# Designing a minibinder for an Acrocarpospora Wbl-type protein

The target is the 4Fe-4S Wbl-type domain-containing protein from Acrocarpospora.

Target sequence: MTLLQLPRTIAPPNTLSDLNELRLTVMAYGTCRGTTNPDAWFPDEPDWEDDSQEATEARGTHKQTARMLCGGCPVRAECLEAALAEEQLLPRSAIHGIRGARSAWERLKLRRSRQRSATRQTRKAA

Starting binder sequence: GEKFEYSSEEFRQAIQTARDGLSFLEGQSRDFLLAMRHMARIPIKAFRTLVEESDDPEQKALLQEVLAEFERFGERTSEAIAQQ

Backbone model:
Amino acid sequence: MTLLQLPRTIAPPNTLSDLNELRLTVMAYGTCRGTTNPDAWFPDEPDWEDDSQEATEARGTHKQTARMLCGGCPVRAECLEAALAEEQLLPRSAIHGIRGARSAWERLKLRRSRQRSATRQTRKAA
Amino acid sequence: GEKFEYSSEEFRQAIQTARDGLSFLEGQSRDFLLAMRHMARIPIKAFRTLVEESDDPEQKALLQEVLAEFERFGERTSEAIAQQ
Repeated sequence: MTLLQLPRTIAPPNTLSDLNELRLTVMAYGTCRGTTNPDAWFPDEPDWEDDSQEATEARGTHKQTARMLCGGCPVRAECLEAALAEEQLLPRSAIHGIRGARSAWERLKLRRSRQRSATRQTRKAA
Repeated sequence: GEKFEYSSEEFRQAIQTARDGLSFLEGQSRDFLLAMRHMARIPIKAFRTLVEESDDPEQKALLQEVLAEFERFGERTSEAIAQQ
């Protein structure tokens, strides 16, 4: 049993070199490579503070689209981690497109969740 | 609300990322070139937004330089696809 040699999991990249390795992996194996309709990956996102019924429905549609376009992608985990690393310091308005089977809205929520967990870890360590 | 500002090192790395992408264009399969063109849309859209939202002329000019490098990468990728 090689539990210490687990199936490859996708940790957030720590260096630019690690990030570039993820980028190359996505370009080599990503299912989006063969698309004839790249615009499908870039639906218009509502402003993130928009809480209208229309915005809520659009976000649900984008979530479903992300699963449909990328759900079977063998490198969706690598794509997601590369996206989160690239987006970490960007303002919310500069975050675009479906990446790693997640909509831009979903990635913003995941970023916020990770930031809250990192803050909690920092308080415990202190 | 957030104010975005790149450091000098971050600008250099963004430009170098676009230029490194150009060095990978020769000899690539059509599928890889299509992936590169698709992936180039992401930084192009992001930097267009950053340029539009920047109020600092010096920062805006630097962001425009980064955007131009990514747009050049996208153009070269499209040209490479067309030559196949």

All structures and binding effects here are computed, not measured, and may be mistaken.

## The binder's loops and the surface near target Met27

The first step swaps binder aspartate 55, a loop residue with no steady target contact, to glutamate. Is that good or bad for binding?

Neither, by prediction, so the starting design remains the running best. Glu55 keeps the negative charge and likewise finds no partner on the target.

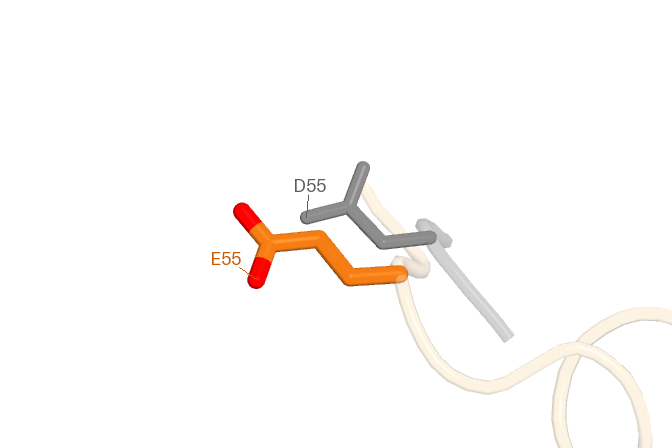
Binder aspartate 55 to glutamate, with the old side chain gray and the new one orange; target residues, blue in close-ups, are too distant to appear. Dashes in these pictures mark polar contacts in a single prediction; the text counts only contacts that most of the models share.

Binder Glu2 grazes target Pro91 and Arg92, while Phe32, in the binder's second helix, rests against target Met27 and Ala28. Is there any benefit from swapping glutamate 2 to lysine and phenylalanine 32 to leucine?

None: the pair is a predicted liability and is dropped. Lys2 has no lasting contact, and Leu32 keeps only Met27. A positive charge near Arg92 may be unfavorable, but the two swaps' effects cannot be separated.

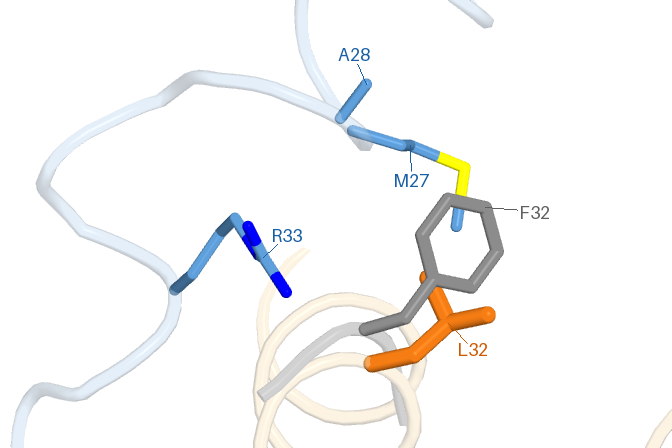
Binder phenylalanine 32 to leucine, beside target Met27, Ala28 and Arg33.

Next, binder serine 8 goes to proline in the first helix and glutamate 58 to alanine in the third. Neither original residue steadily touches the target. Is this variant tighter or looser than the running best?

Neither; predicted affinity is about the same, and the swaps are not kept. Both new residues also stay off the target.

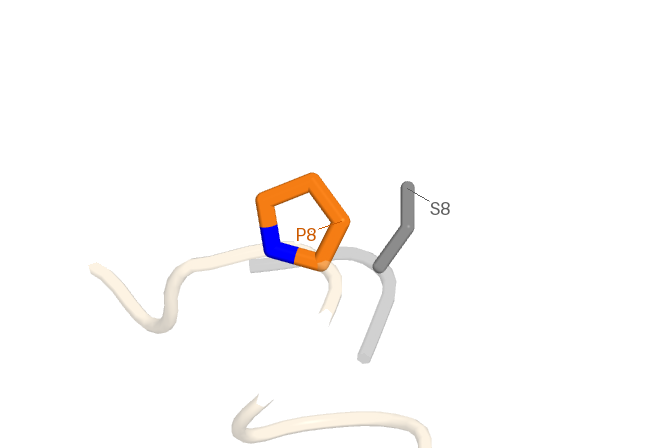
Binder serine 8 to proline, with no target residue near enough to draw.

In the second helix, binder Asp31 forms a salt bridge with target Arg33. What is the expected outcome of swapping aspartate 31 to glutamate?

Probably unchanged binding, and the running best stands. Glu31 keeps the bridge and also lies against Arg33, suggesting that either acid can supply the charge.

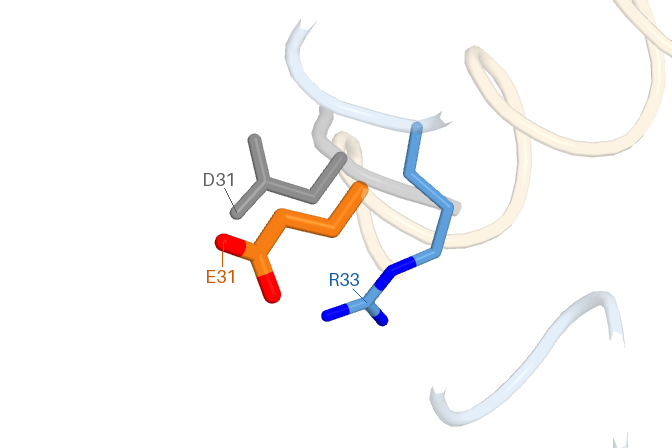
Binder aspartate 31 to glutamate, next to target Arg33.

Phe4, in the binder's opening loop, sits against target Leu89, Leu90 and Pro91. Does swapping phenylalanine 4 to tryptophan cost affinity?

No, predicted affinity is preserved, though the swap is not adopted. Trp4 still covers Leu90 and Pro91, and trades packing against Leu89 for a hydrogen bond to its backbone, apparently an even exchange.

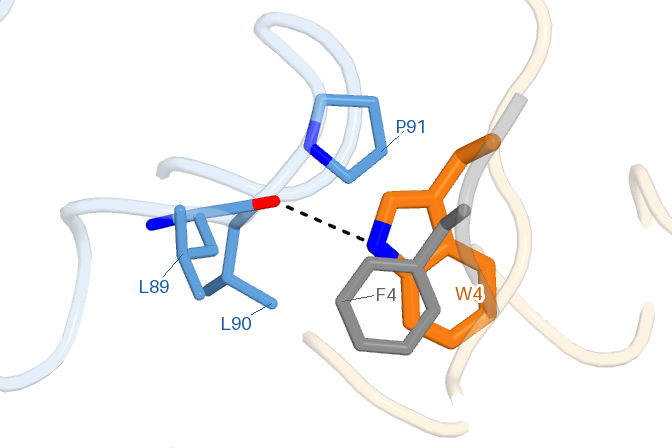
Binder phenylalanine 4 to tryptophan, with target Leu89, Leu90 and Pro91.

## In and around the second helix

Binder Ala46, in the second helix, nestles against target Ala94. Is alanine 46 to leucine good or bad for binding?

Bad, by a large predicted margin, and it is discarded. The variant cannot be placed on the target with confidence, so its contacts are unknown. A likely reason is that the helix approaches Ala94 too closely to fit much more than a methyl group.

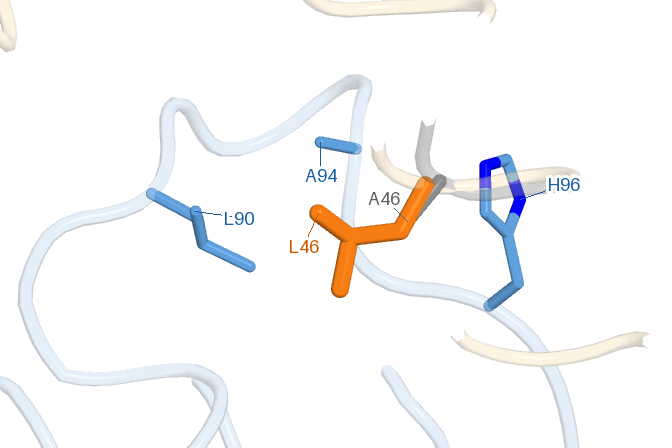
Binder alanine 46 to leucine, with target Leu90, Ala94 and His96.

Earlier in that helix, binder Ala35 touches target Met27 and Arg33. Does binding benefit from alanine 35 to glutamine?

No benefit and no harm are predicted, so alanine stays. Gln35 keeps both partners, reaches target Gly30 and hydrogen-bonds to the Arg33 backbone. Binder Asp31 and Leu34 also settle against Arg33, and binder Met39 against Met27. Added contacts evidently need not improve a design.

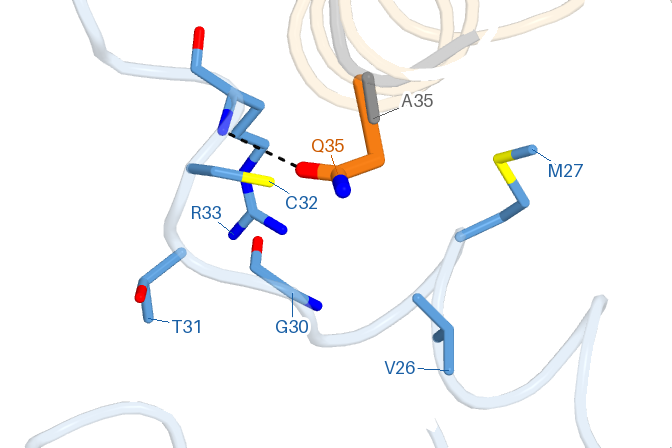
Binder alanine 35 to glutamine, among target residues including Met27, Gly30 and Arg33.

Binder Lys45 reaches from the second helix to target Phe42 and His96. Relative to the running best, is the lysine 45 to glycine variant tighter or looser?

Looser, as modelled, and it is set aside. Gly45 makes a backbone hydrogen bond to His96, but the side-chain packing is gone, and binder Arg41 loses contact with target Pro38. Lysine's long hydrocarbon stem probably matters as a surface for the two target rings.

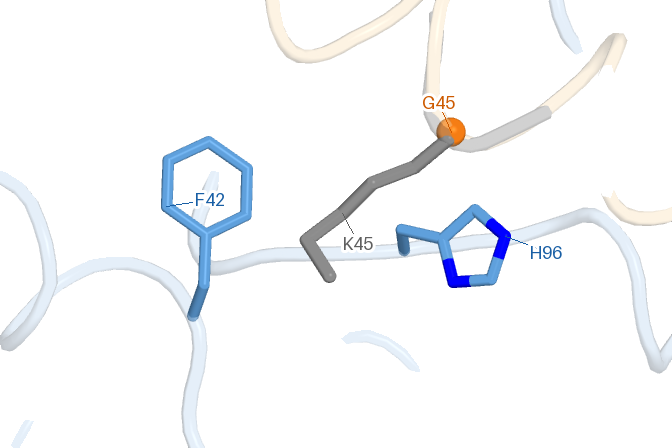
Binder lysine 45 to glycine, beside target Phe42 and His96.

Binder Met39, in the same helix, only brushes target Val26, Met27 and Arg99. What is expected from methionine 39 to phenylalanine?

Probably no change in binding, so methionine is retained. The ring fits against target Val26, Met27 and Cys32. This largely nonpolar patch seems to accept an aromatic group without preferring it.

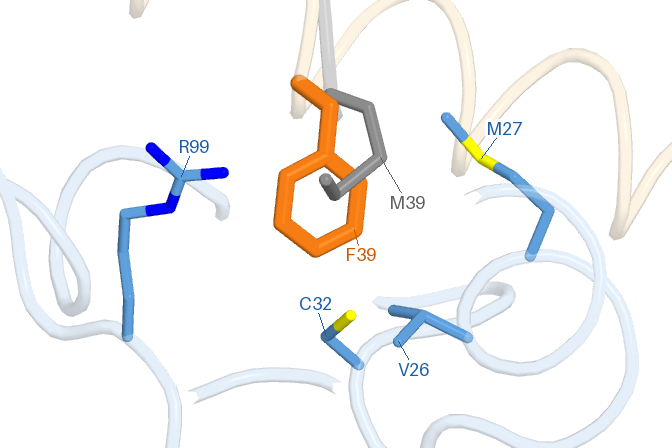
Binder methionine 39 to phenylalanine, with target Val26, Met27, Cys32 and Arg99.

Binder Ala46 faces target Ala94, and a turn later binder Thr49 touches target Ser93 and Ala94 and hydrogen-bonds to His96. Is affinity lost on swapping alanine 46 to tyrosine and threonine 49 to serine?

Yes, predicted affinity falls sharply, and neither swap is kept. No reliable bound arrangement emerges. Given the leucine result, crowding at position 46 is the likeliest cause, although serine may contribute.

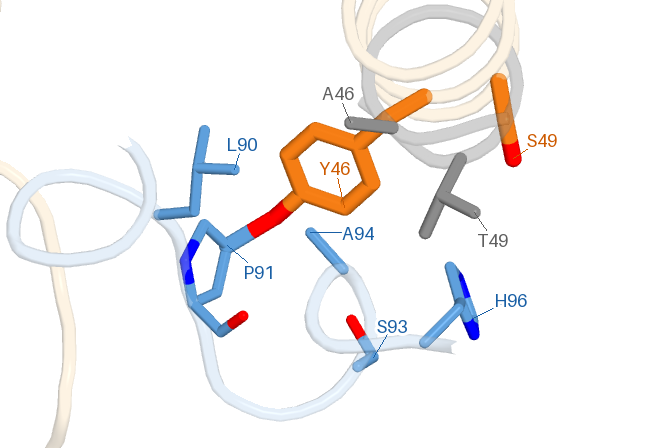
Binder alanine 46 to tyrosine and threonine 49 to serine, near target Ser93, Ala94 and His96.

Binder Phe4 covers target Leu89 through Pro91, and binder Phe32 covers target Met27 and Ala28. Is it good or bad to swap phenylalanine 4 to tyrosine and phenylalanine 32 to valine?

Neither, in the prediction, and the running best is unchanged. Tyr4 holds only Pro91 and Val32 scarcely reaches Met27, while binder Met39 gains contact with Met27. The ring at 32 thus looks dispensable here, which casts some suspicion on Lys2 in the earlier pair.

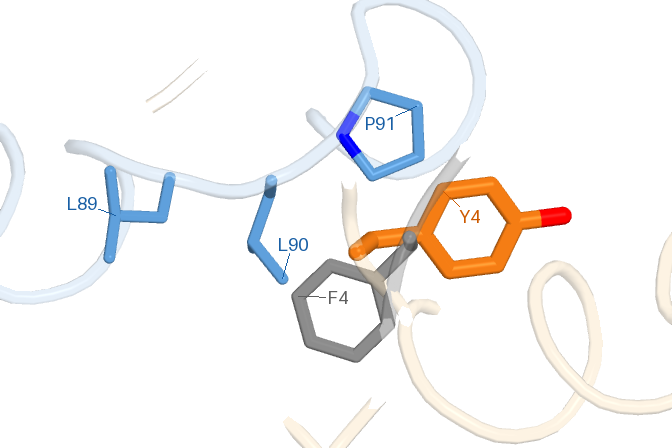
Binder phenylalanine 4 to tyrosine, with target Leu89, Leu90 and Pro91.

Binder Leu34, in the second helix, makes only glancing contact with target Arg33. Is anything gained from leucine 34 to isoleucine?

Computed binding neither gains nor suffers, and leucine stays. Ile34 is just as marginal against Arg33, so the position of the side chain's branch probably matters little.

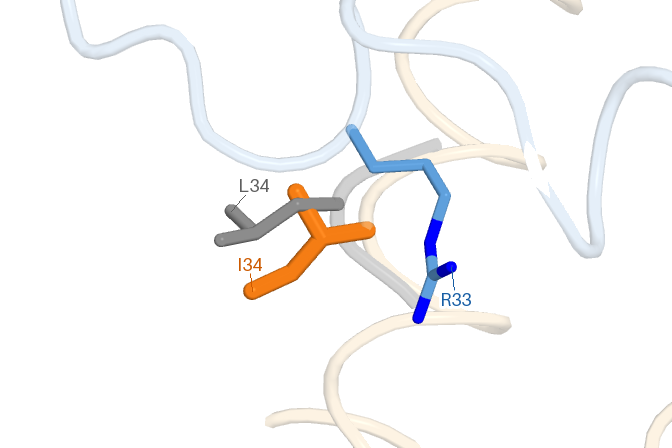
Binder leucine 34 to isoleucine, next to target Arg33.

Late in the second helix, binder Thr49 engages target Ser93, Ala94 and His96, and binder Leu50 leans on target Pro91 and Ala94. Does swapping threonine 49 to glutamine and leucine 50 to methionine give a tighter or a looser binder?

A much looser one, by prediction, and it is rejected. Its placement is too uncertain to assign contacts. Longer, more flexible side chains may spoil the close fit around Ala94, but neither swap can be blamed alone.

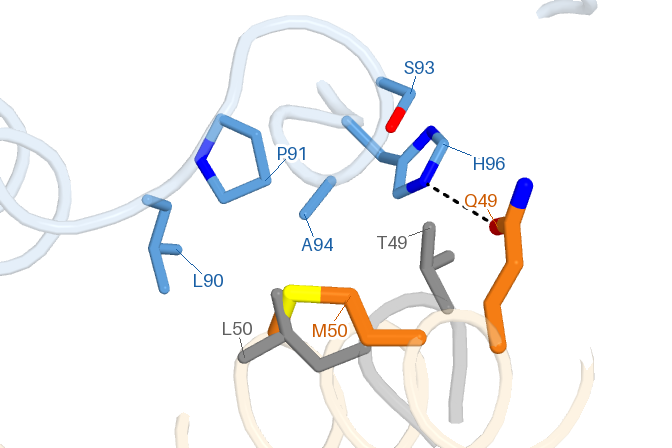
Binder threonine 49 to glutamine and leucine 50 to methionine, near target Pro91, Ser93, Ala94 and His96.

Binder Glu2 skims target Pro91 and Arg92, and binder Lys45 lies along target Phe42 and His96. What is the expected outcome of glutamate 2 to proline with lysine 45 to arginine?

Probably unchanged binding, leaving the running best in place. Pro2 has no steady partner. Arg45 keeps both ring contacts and adds a backbone hydrogen bond to His96, consistent with a preference for a long side chain here.

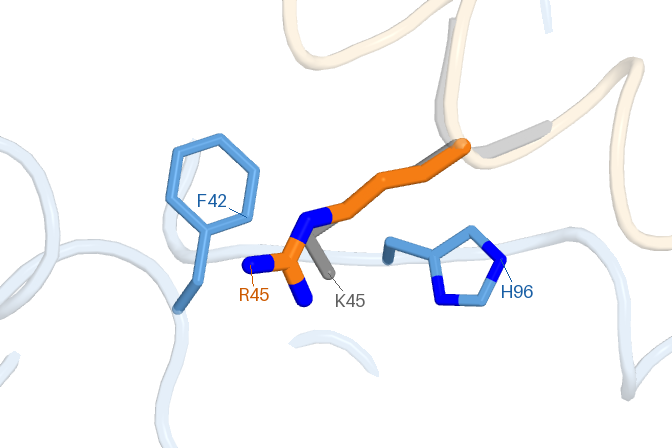
Binder lysine 45 to arginine, beside target Phe42 and His96.

Binder Glu10, in the first helix, just reaches target Leu89, while binder Ala35 sits against target Met27 and Arg33. Does the variant with glutamate 10 to glutamine and alanine 35 to glycine lose affinity?

No, it makes a large predicted gain and becomes the running best. Gln10 still only grazes Leu89, and Gly35 hardly meets Met27 or Arg33. Nearby, binder Phe32 gains target Leu24, binder Leu34 gains Arg33, and binder Met39 gains Met27.

Removing the methyl group may let the helix settle closer. However, Gln35 brings similar Leu34 and Met39 contacts without benefit, so contacts do not fully explain the result. Removing the charge at position 10 could also matter.

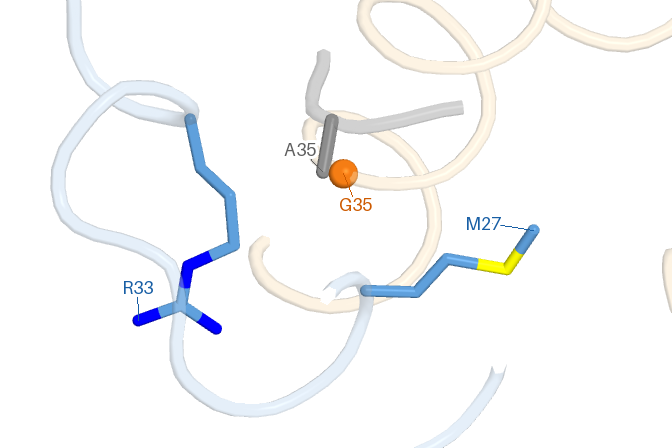
Binder alanine 35 to glycine, with target Met27 and Arg33.

## The opening loop and the target's aromatic patch

With Gln10 and Gly35 carried forward, binder Phe4 still rests on target Leu89, Leu90 and Pro91. Is phenylalanine 4 to leucine good or bad for binding?

Good, according to the prediction, and it joins the running best. Leu4 contacts only Pro91, but binder Tyr6 now lies against Leu89 and Leu90. Leucine, smaller than the aromatic residues tried here, may leave room for Tyr6 to share this hydrophobic patch.

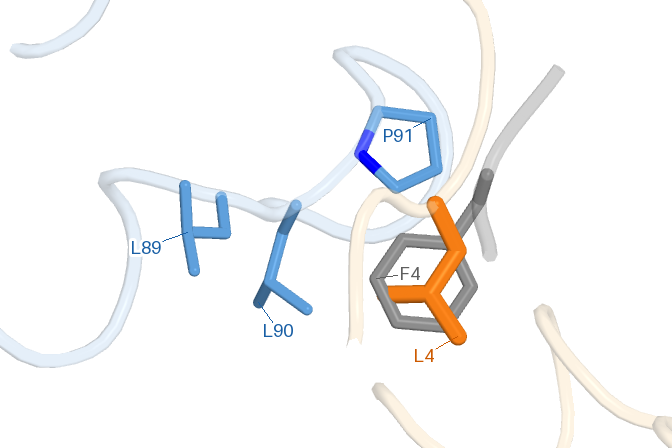
Binder phenylalanine 4 to leucine, with target Leu89, Leu90 and Pro91.

Binder Glu2 now forms a salt bridge with target Arg92 but lies near the like charge of target Glu49. Binder Ile42, in the second helix, touches target Phe42 and Arg99. Is there any benefit from glutamate 2 to aspartate with isoleucine 42 to phenylalanine?

Yes, a predicted benefit, and both are carried forward. Asp2 keeps the bridge, rests against Arg92 and hydrogen-bonds to its backbone. The binder's new ring spans target Trp41, Phe42, Gly97, Ile98 and Arg99, and binder Gln10 settles onto target Leu89. Fuller aromatic packing, less repulsion from Glu49, or both could be responsible.

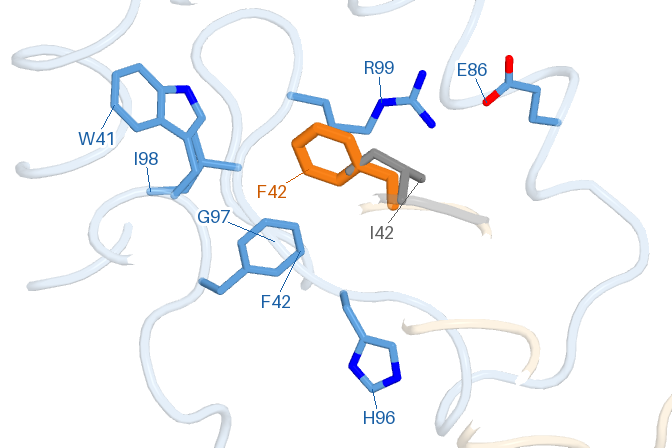
Binder isoleucine 42 to phenylalanine, among target residues including Trp41, Phe42, Gly97, Ile98 and Arg99.

Binder Tyr6, in the opening loop, covers target Leu89 and Leu90, and binder Thr17, in the first helix, brushes target Arg23. Is the variant with tyrosine 6 to histidine and threonine 17 to glutamate tighter or looser than the running best?

Looser, as computed, so neither swap is kept. Neither new residue holds a steady contact. Binder Asp2 also loses its salt bridge to target Arg92, and binder Leu4 slips off target Pro91. The smaller, more polar histidine may fail to anchor the loop, though an effect of Glu17 cannot be excluded.

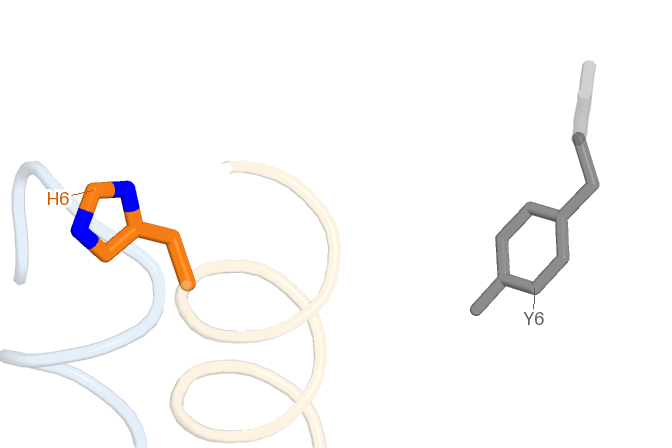
Binder tyrosine 6 to histidine, with the old binder overlaid on the new pose and no target residue near enough to draw.

## The whole interface

The overall best design combines glutamate 2 to aspartate, phenylalanine 4 to leucine, glutamate 10 to glutamine, alanine 35 to glycine and isoleucine 42 to phenylalanine. It is predicted to bind far better than the start, with a confidently modelled interface.

Final binder sequence: GDKLEYSSEQFRQAIQTARDGLSFLEGQSRDFLLGMRHMARFPIKAFRTLVEESDDPEQKALLQEVLAEFERFGERTSEAIAQQ

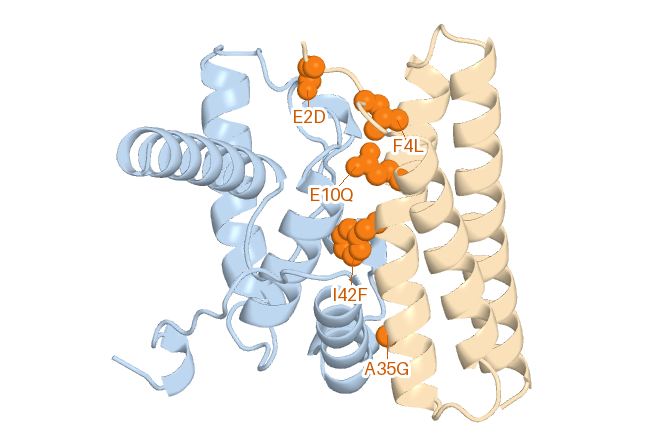
The final complex, with the target pale blue, the binder pale orange and side chains that differ from the start as orange spheres.

The predictions favor an interface carried mainly by the binder's second helix. They favor glycine at 35, tested only alongside Gln10, and phenylalanine at 42, tested only alongside Asp2, where it meets target Trp41 and Phe42. Position 45 suits a long side chain such as lysine or arginine, and binder Ala46, Thr49 and Leu50 fit closely around target Ala94. Binder His38, Arg41 and Glu53 also make contacts, but alternatives there are untested.

In the binder's opening loop, the predictions favor a short acid at 2 for target Arg92, with leucine at 4 and tyrosine at 6 sharing target Leu89 through Pro91. They argue against bulk at 46 and glycine at 45, and against three pairs: Gln49 with Met50, Lys2 with Leu32, and His6 with Glu17.